# Designing a minibinder against an OmpA-like protein

The target is an OmpA-like domain-containing protein from Pasteurellaceae.

Target sequence: MIKNLAKLTAVAATSMMLAGCFSAKSINLDAPAPAVAPAPAKPAKEYTLSGDFLFDFDKSNLSAQGKSTLNRIAQELKAAGSSKVVVTGYTDRLGSAAYNLKLSQERANTAKAYLQAQGVKAKISAVGRGKANQVKACNGVSGDALKACLKPNRRVHIKAN

Starting binder sequence: SSDDEERIEELVELANRMRDEIPEEDSDAEDMFKEMMKEILRALGRGDVDEARRIYERYYRRFRRSQAQ

Here is the predicted structure of the unmutated complex.
């Protein structure tokens, strides 16, 4: 932990992985320091996961990679002592609204059930939002290219305290 | 039909807005929303768009009442 700083002066560029970097960018940003009186809440954990990675195509059963990823997330949530988790499913805009609502809800439910099976004791809410909150519009794209372009919209979001 | 599809899209948007109105710490409202969505999805699975809308409106009135207190 000893910081002999002579070598850091001219080149904060290597602010590098070098201990105690002073570029500042990744540390803080413009976020105001929280006023900490009441007792601080635990930091939230957030994950955004590709639906195509987590689930088999157009299904709500977990793929092998999906299980592996949720195992790691479950361990992180348990280590953090999280008390509440919200799992939100989203789809792309293709297909009917009813189909997308159902698929997103089923996917959120499957992720919730798997986290519980891995020992997450938090209260987990599973919400399907269908094609709400599209992150990529893909205007002017059609056919198979459209399906590929819309991939970022097919996702599961997990937020925990 | 395309009229039904528009009505379902509106319903889903209303339900999503209701979810956004629920305070993070309000477990009772969160449980109410979950039950509403189960009922809505069952009605939509039967093709009963009118019932799905009535379910939303009933639960939304209860939600508003619970928040006004």
């Amino acid at each position: 932990m000893i910081k002999n700083l002579a070598k850091l002066t001219a080149v904060a560029a290597t602010s590098m992985m070098l201990a105690g970097c002073f570029s500042a960018k990744s540390i803080n940003l413009d976020a105001p320091a929280p006023a900490v009186a009441p007792a601080p809440a635990k930091p939230a954990k957030e994950y955004t996961l590709s639906g195509d990675f987590l689930f088999d195509f157009d299904k709500s059963n977990l793929s092998a990679q999906g299980k592996s990823t949720l195992n790691r997330i479950a361990q992180e949530l348990k280590a953090a002592g999280s008390s509440k988790v919200v799992v939100t499913g989203y789809t792309d805009r293709l297909g009917s609204a009813a189909y997308n609502l159902k698929l997103s809800q089923e996917r959120a439910n499957t992720a919730k059930a798997y986290l519980q099976a891995q020992g997450v004791k938090a209260k987990i809410s599973a919400v399907g939002r269908g094609k709400a909150n599209q992150v990529k519009a893909c205007n002017g794209v059609s056919g198979d290219a459209l399906k590929a372009c819309l991939k970022p919209n097919r996702r599961v979001h997990i937020k925990a305290n | 039909s395309s009229d039904d599809e528009e009505r379902i899209e509106e319903l889903v948007e209303l339900a999503n807005r209701m979810r956004d109105e629920i305070p993070e710490e309000d477990s009772d409202a969160e449980d109410m929303f979950k039950e509403m969505m189960k009922e809505i999805l069952r009605a939509l699975g039967r093709g009963d768009v009118d019932e799905a809308r009535r379910i939303y409106e009933r639960y939304y009135r209860r939600f508003r009442r619970s928040q006004a207190q």

Every structure and outcome here is a computed prediction, with no binding measurements behind it.

## 1. Position 8

Problem: The starting binder is the incumbent, the best design so far. Its first helix rests Ile8 against target Ala97 and Ala98. What does changing isoleucine 8 to alanine do?

Solution: The change is predicted to impair binding. Alanine only grazes Ala97, and binder Glu5 loses its contacts, suggesting that this end of the helix sits less snugly.

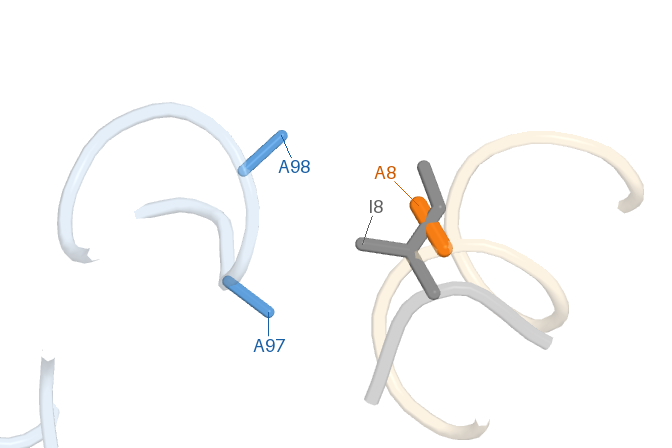
Isoleucine 8 to alanine beside Ala97 and Ala98, with the old side chain gray, the new one orange and target residues blue. Each close-up shows one of several predicted models, with close polar atoms joined by dashes; the text counts only contacts that most of the models share.

## 2. Position 16

Problem: Binder Asn16, in the first helix, lies against target Arg129 and hydrogen-bonds to its backbone. How does asparagine 16 to serine fare?

Solution: It is computed to be unfavorable. Serine still touches Arg129 but loses the hydrogen bond, and may be too small to fill the site.

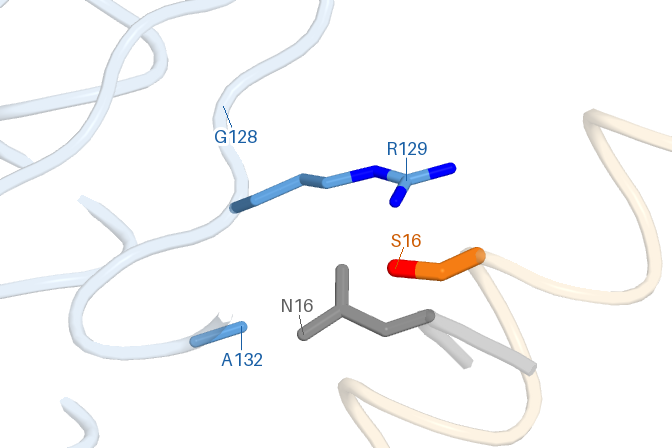
Asparagine 16 to serine, near target Gly128, Arg129 and Ala132.

## 3. Positions 9, 19 and 30

Problem: Binder Glu9 touches target Ala97 and pairs with Lys131, while Arg19 contacts Val127 and Arg129. In the second helix, Glu30 pairs with target Lys84 and hydrogen-bonds to Ser125. What follows from glutamate 9 to lysine, arginine 19 to threonine and glutamate 30 to tyrosine?

Solution: Binding is predicted to weaken greatly, and no reliable complex emerges. Lost salt bridges may contribute, but no single change can be blamed.

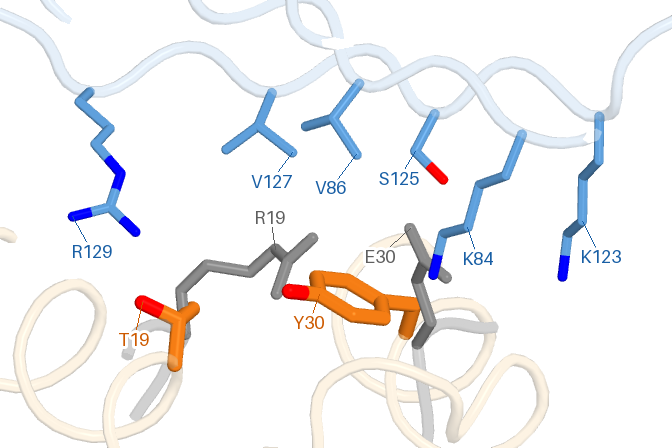
Arginine 19 to threonine and glutamate 30 to tyrosine, overlaid on the incumbent's pose near target Lys84, Ser125, Val127 and Arg129.

## 4. Position 24

Problem: Glu24, in a binder loop, pairs with target Lys159 and hydrogen-bonds through its backbone to Lys84. What about glutamate 24 to tyrosine?

Solution: This is predicted to improve binding and becomes the incumbent. Tyrosine lies against target Lys84, Val86, Lys159, Ala160 and Asn161, adding hydrogen bonds to the backbones of Lys84 and Asn161. Broader contact with these strands probably outweighs the lost salt bridge.

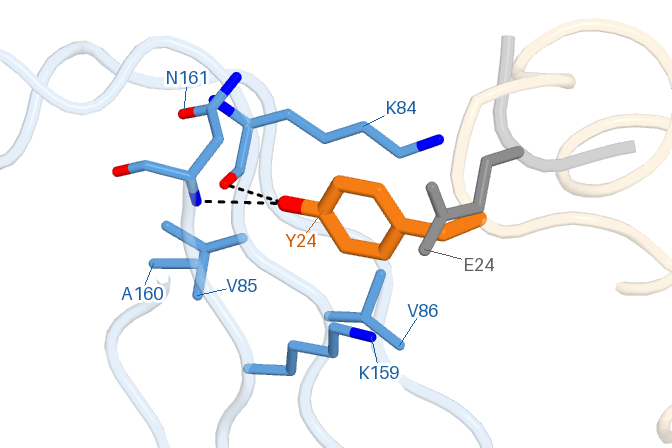
Glutamate 24 to tyrosine, among target Lys84, Val86, Lys159 and Asn161.

## 5. Positions 22, 24 and 31

Problem: Binder loop residue Ile22 has no lasting target contact, Tyr24 covers the strands, and Asp31 pairs with target Lys123. How do isoleucine 22 to proline, tyrosine 24 to glutamine and aspartate 31 to tyrosine fare?

Solution: The variant is far inferior by the score, with no dependable placement. A distorted loop, lost ring packing or the missing salt bridge could each contribute.

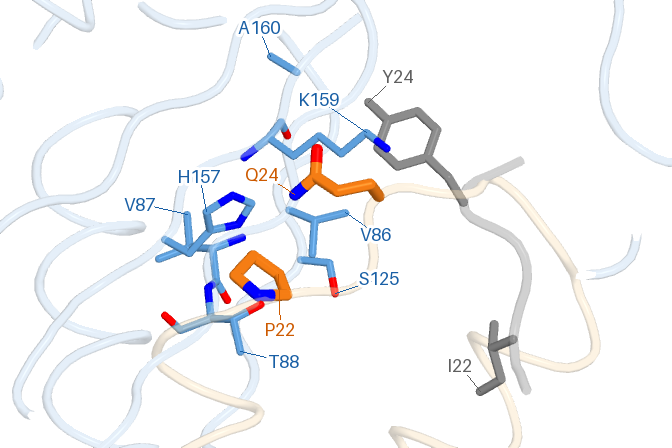
Tyrosine 24 to glutamine and isoleucine 22 to proline, overlaid on the incumbent's pose near target Val86, Thr88 and Lys159.

## 6. Position 27

Problem: Ser27, in the binder's second helix, hydrogen-bonds to target Lys84. What is the effect of serine 27 to aspartate?

Solution: The change is predicted to strengthen binding and is kept. Aspartate forms a salt bridge with Lys84, and its negative charge likely suits this lysine-rich edge.

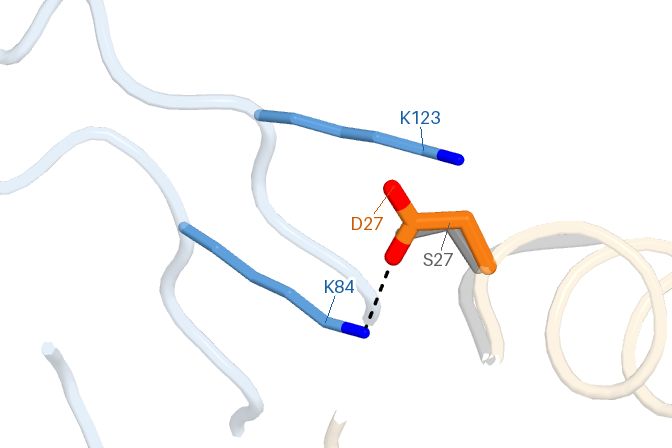
Serine 27 to aspartate, beside target Lys84 and Lys123.

## 7. Position 30

Problem: Binder Glu30 pairs with target Lys84 and both touches and hydrogen-bonds to Ser125. What does glutamate 30 to tyrosine do alone?

Solution: It is computed to be strongly unfavorable, leaving the binder's position uncertain. In this background, the ring apparently cannot replace glutamate's polar contacts.

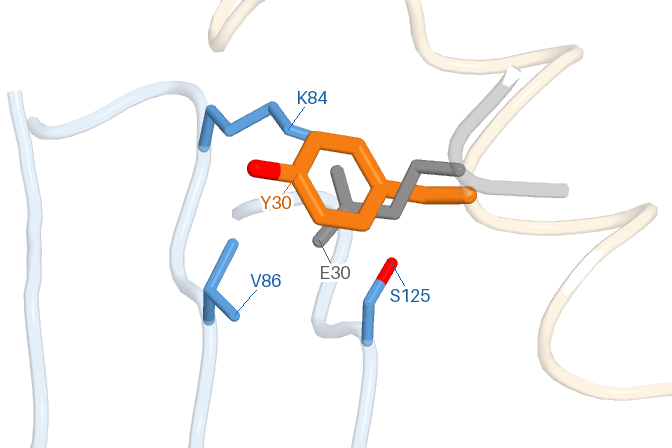
Glutamate 30 to tyrosine, near target Lys84, Val86 and Ser125.

## 8. Position 8

Problem: With Tyr24 and Asp27 in place, binder Ile8 contacts target Ala97 and Ala98. How does isoleucine 8 to alanine fare here?

Solution: Predicted binding is about the same, so the incumbent stays. Alanine again only brushes Ala97; perhaps the added contacts elsewhere make this packing less important.

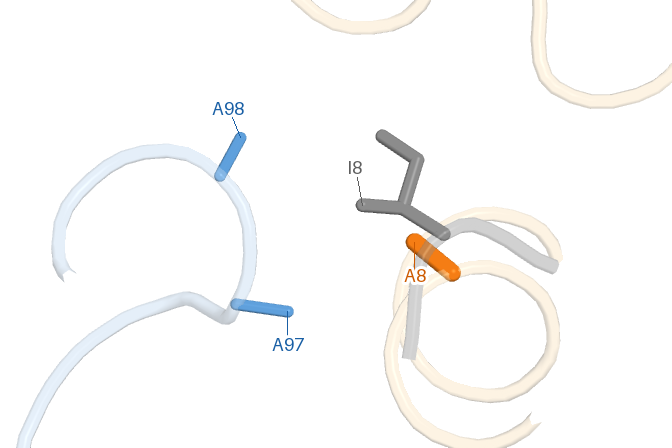
Isoleucine 8 to alanine, beside target Ala97 and Ala98.

## 9. Positions 34 and 42

Problem: In the binder's second helix, Lys34 sits near the like-charged target Lys112, and Arg42 makes no lasting contact. What comes of lysine 34 to glutamine and arginine 42 to lysine?

Solution: The variant is superior by the score, and both changes carry forward. Gln34 hydrogen-bonds to the backbone of target Ala126, while Lys42 stays clear. That bond and reduced repulsion are plausible reasons, though neither change is tested alone.

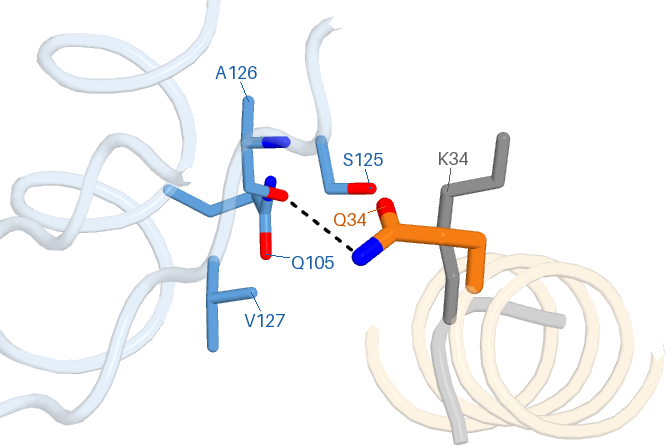
Lysine 34 to glutamine, near target Gln105, Ser125, Ala126 and Val127.

## 10. Position 5

Problem: Glu5, early in the binder's first helix, touches target Ser96 and hydrogen-bonds to the Ala97 backbone. What does glutamate 5 to lysine do?

Solution: The score hardly moves, and the incumbent stands. Lysine makes no lasting contact, and binder Glu9 loses its salt bridge. New hydrogen bonds between binder Asn16 and target Arg129 may compensate.

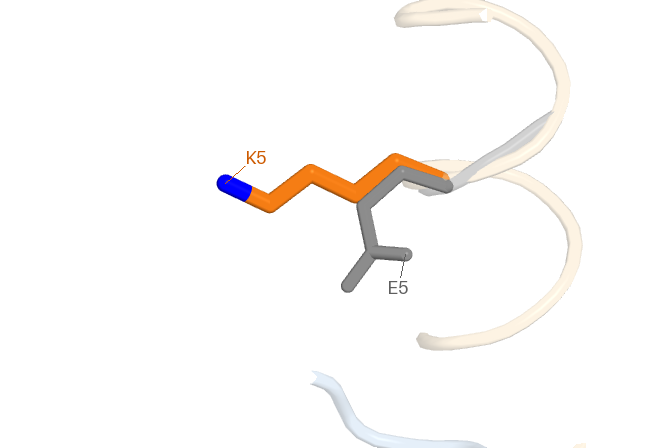
Glutamate 5 to lysine, with the old binder overlaid on the new pose and no target residue near enough to draw.

## 11. Position 8

Problem: The incumbent now includes Gln34 and Lys42, and its Ile8 still meets target Ala97 and Ala98. What is the effect of isoleucine 8 to alanine?

Solution: It is computed to be roughly neutral and is not kept. Alanine skims Ala97 while binder Asn16 gains hydrogen bonds to target Arg129. The larger side chain again appears dispensable.

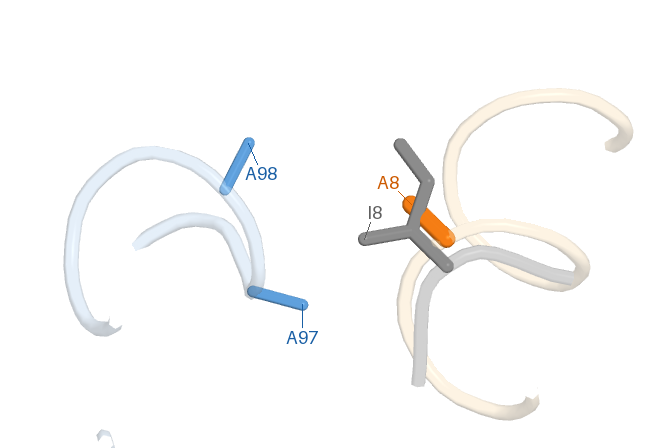
Isoleucine 8 to alanine, next to target Ala97 and Ala98.

## 12. Position 16

Problem: Binder Asn16 touches target Arg129 and hydrogen-bonds to its backbone. How does asparagine 16 to leucine fare?

Solution: Predicted binding is essentially unchanged, and asparagine stays. Leucine rests on Arg129 without the hydrogen bond. Given serine's earlier result, bulk may matter more here than polarity, although the backgrounds differ.

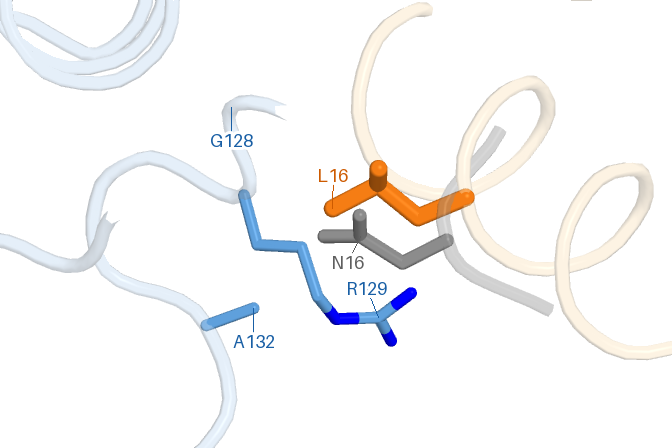
Asparagine 16 to leucine, near target Gly128, Arg129 and Ala132.

## 13. Positions 9, 37 and 44

Problem: Binder Glu9 pairs with target Lys131, Met37 rests on Leu101, and Leu44 grazes Ala98 and Leu101. What follows from glutamate 9 to leucine, methionine 37 to serine and leucine 44 to phenylalanine?

Solution: Together they are predicted to impair binding severely. Leu9 touches Lys131 without a salt bridge, and Ser37 loses contact. Phe44 reaches Leu101, but apparently cannot offset those losses.

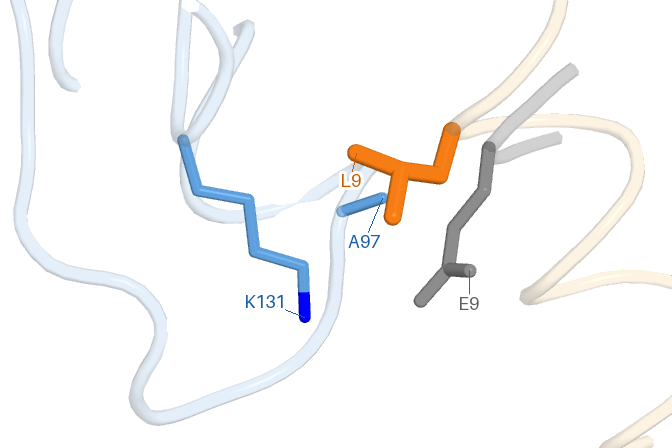
Glutamate 9 to leucine, beside target Ala97 and Lys131.

## 14. Positions 12, 34 and 37

Problem: Binder Val12 and Met37 contact target Leu101, and Gln34 hydrogen-bonds to the Ala126 backbone. What about valine 12 to tyrosine, glutamine 34 to tryptophan and methionine 37 to asparagine?

Solution: By the score this variant is far inferior, and it has no trustworthy pose. The large rings may crowd the interface, and asparagine may suit Leu101 poorly, but these effects cannot be separated.

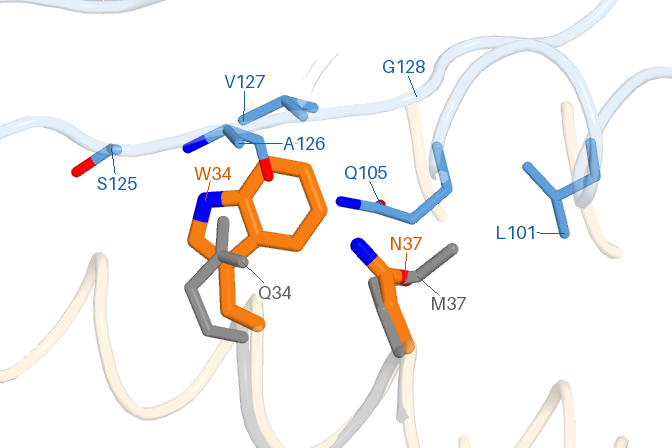
Glutamine 34 to tryptophan and methionine 37 to asparagine, overlaid on the incumbent's pose near target Leu101, Gln105 and Ala126.

## 15. Position 41

Problem: Leu41, in the binder's second helix, lies against Leu101, Lys102 and Gln105 of a target helix. What does leucine 41 to lysine do?

Solution: It is predicted to weaken binding sharply, with no convincing complex. A positive charge probably fits badly against hydrophobic Leu101 and positive Lys102.

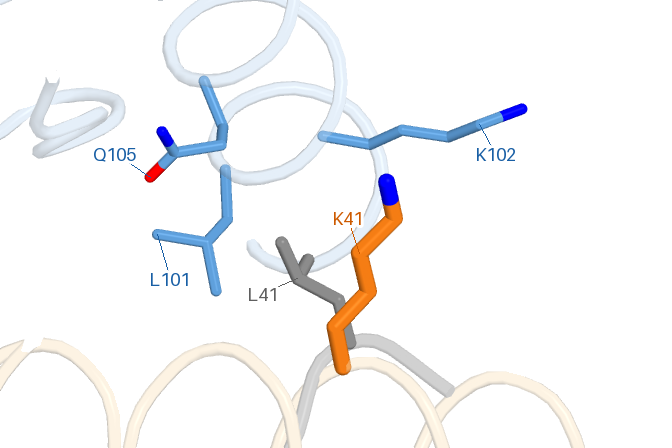
Leucine 41 to lysine, beside target Leu101, Lys102 and Gln105.

## 16. Positions 15, 19 and 30

Problem: Binder Ala15 has no lasting contact, Arg19 touches target Val127 and the like-charged Arg129, and Glu30 now only rests on Ser125. How do alanine 15 to methionine, arginine 19 to tyrosine and glutamate 30 to tyrosine fare?

Solution: The combination is computed to be favorable and becomes the incumbent. Met15 reaches target Leu101; Tyr19 covers Thr88, Val127 and Arg129; and Tyr30 lies on Lys84, Val86 and Ser125. Wider packing and less repulsion probably help, though no change earns individual credit. Tyr30 may be tolerated now because Glu30 had already lost its polar contacts.

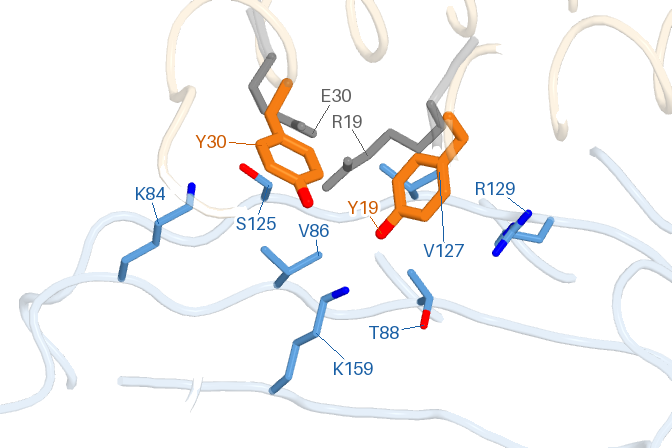
Arginine 19 to tyrosine and glutamate 30 to tyrosine, near target Lys84, Val86, Thr88, Ser125, Val127 and Arg129.

## 17. Positions 9, 25 and 33

Problem: Binder Glu9 pairs with target Lys131, loop residue Glu25 grazes Ala41 and Lys84, and Phe33 rests on Val127. What comes of glutamate 9 to proline, glutamate 25 to aspartate and phenylalanine 33 to lysine?

Solution: The set is predicted to impair binding. Pro9 touches Ala97 but forms no salt bridge, Asp25 has no lasting contact, and Lys33 only brushes Val127 and Gly128. Lost charge pairing, thinner packing or helix strain from proline could be responsible.

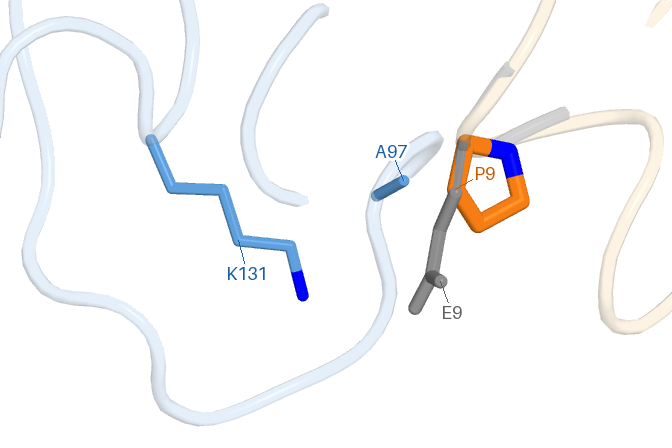
Glutamate 9 to proline, beside target Ala97 and Lys131.

## 18. Positions 19, 24 and 33

Problem: Binder Tyr19 contacts target Thr88, Val127 and Arg129. Tyr24 touches Pro43, Lys84, Val86 and Lys159, with hydrogen bonds to Lys84 and Asn161, and Phe33 meets Val127. What follows from tyrosine 19 to isoleucine, tyrosine 24 to glutamate and phenylalanine 33 to tyrosine?

Solution: The variant is about level by the score, so the incumbent remains. Ile19 keeps Val127 and Arg129, Tyr33 keeps Val127, and Glu24 restores the Lys159 salt bridge. The contacts do not fully explain why losing Tyr24's packing is tolerated here.

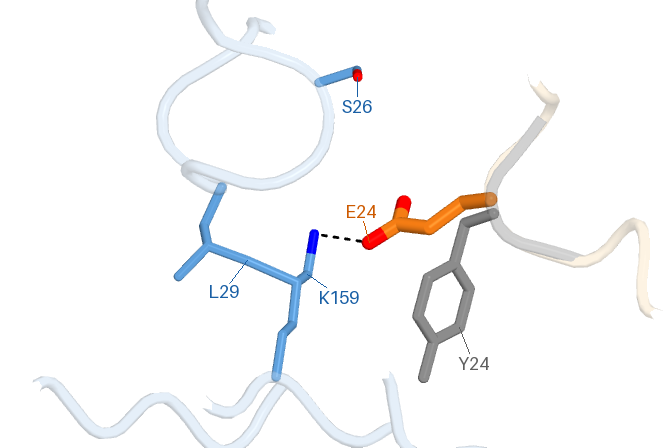
Tyrosine 24 to glutamate near target Ser26, Leu29 and Lys159, with the old binder overlaid on the new pose.

## The final design

Variant 16 is the overall best, far superior to the start by the score and with a confidently predicted interface. It carries the new residues Met15, Tyr19, Tyr24, Asp27, Tyr30, Gln34 and Lys42.

Final binder sequence: SSDDEERIEELVELMNRMYDEIPYEDDDAYDMFQEMMKEILKALGRGDVDEARRIYERYYRRFRRSQAQ

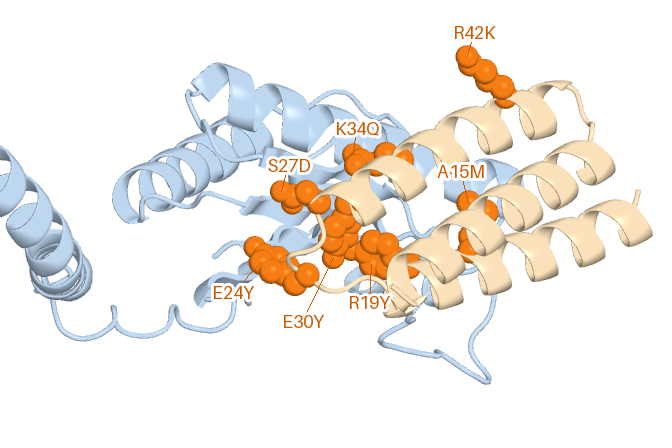
The final complex, with the target pale blue, the binder pale orange and side chains that differ from the start as orange spheres.

## What the predictions favor

Around target Leu101, the predictions favor nonpolar side chains at binder positions 12, 15, 37 and 41, with the most direct evidence for Leu41. Across the target's strands, they favor broad packing from Tyr19, Tyr24 and Phe33, though a variant replacing all three holds level. Tyr30 suits only the later combination.

The surrounding target surface is positively charged. The favored design pairs binder Glu9 with Lys131, Asp20 with Arg129, Asp27 with Lys84 and Asp31 with Lys123, and puts neutral Gln34 against the Ala126 backbone. Position 16 accepts asparagine or leucine, while positions 5 and 8 are forgiving in later designs.

The predictions argue against lysine at 41, serine at 16 and tyrosine at 30 where glutamate still holds Lys84. Less certainly, since these changes come only in groups, they discourage removing the acid at 9 or placing small polar residues at 37.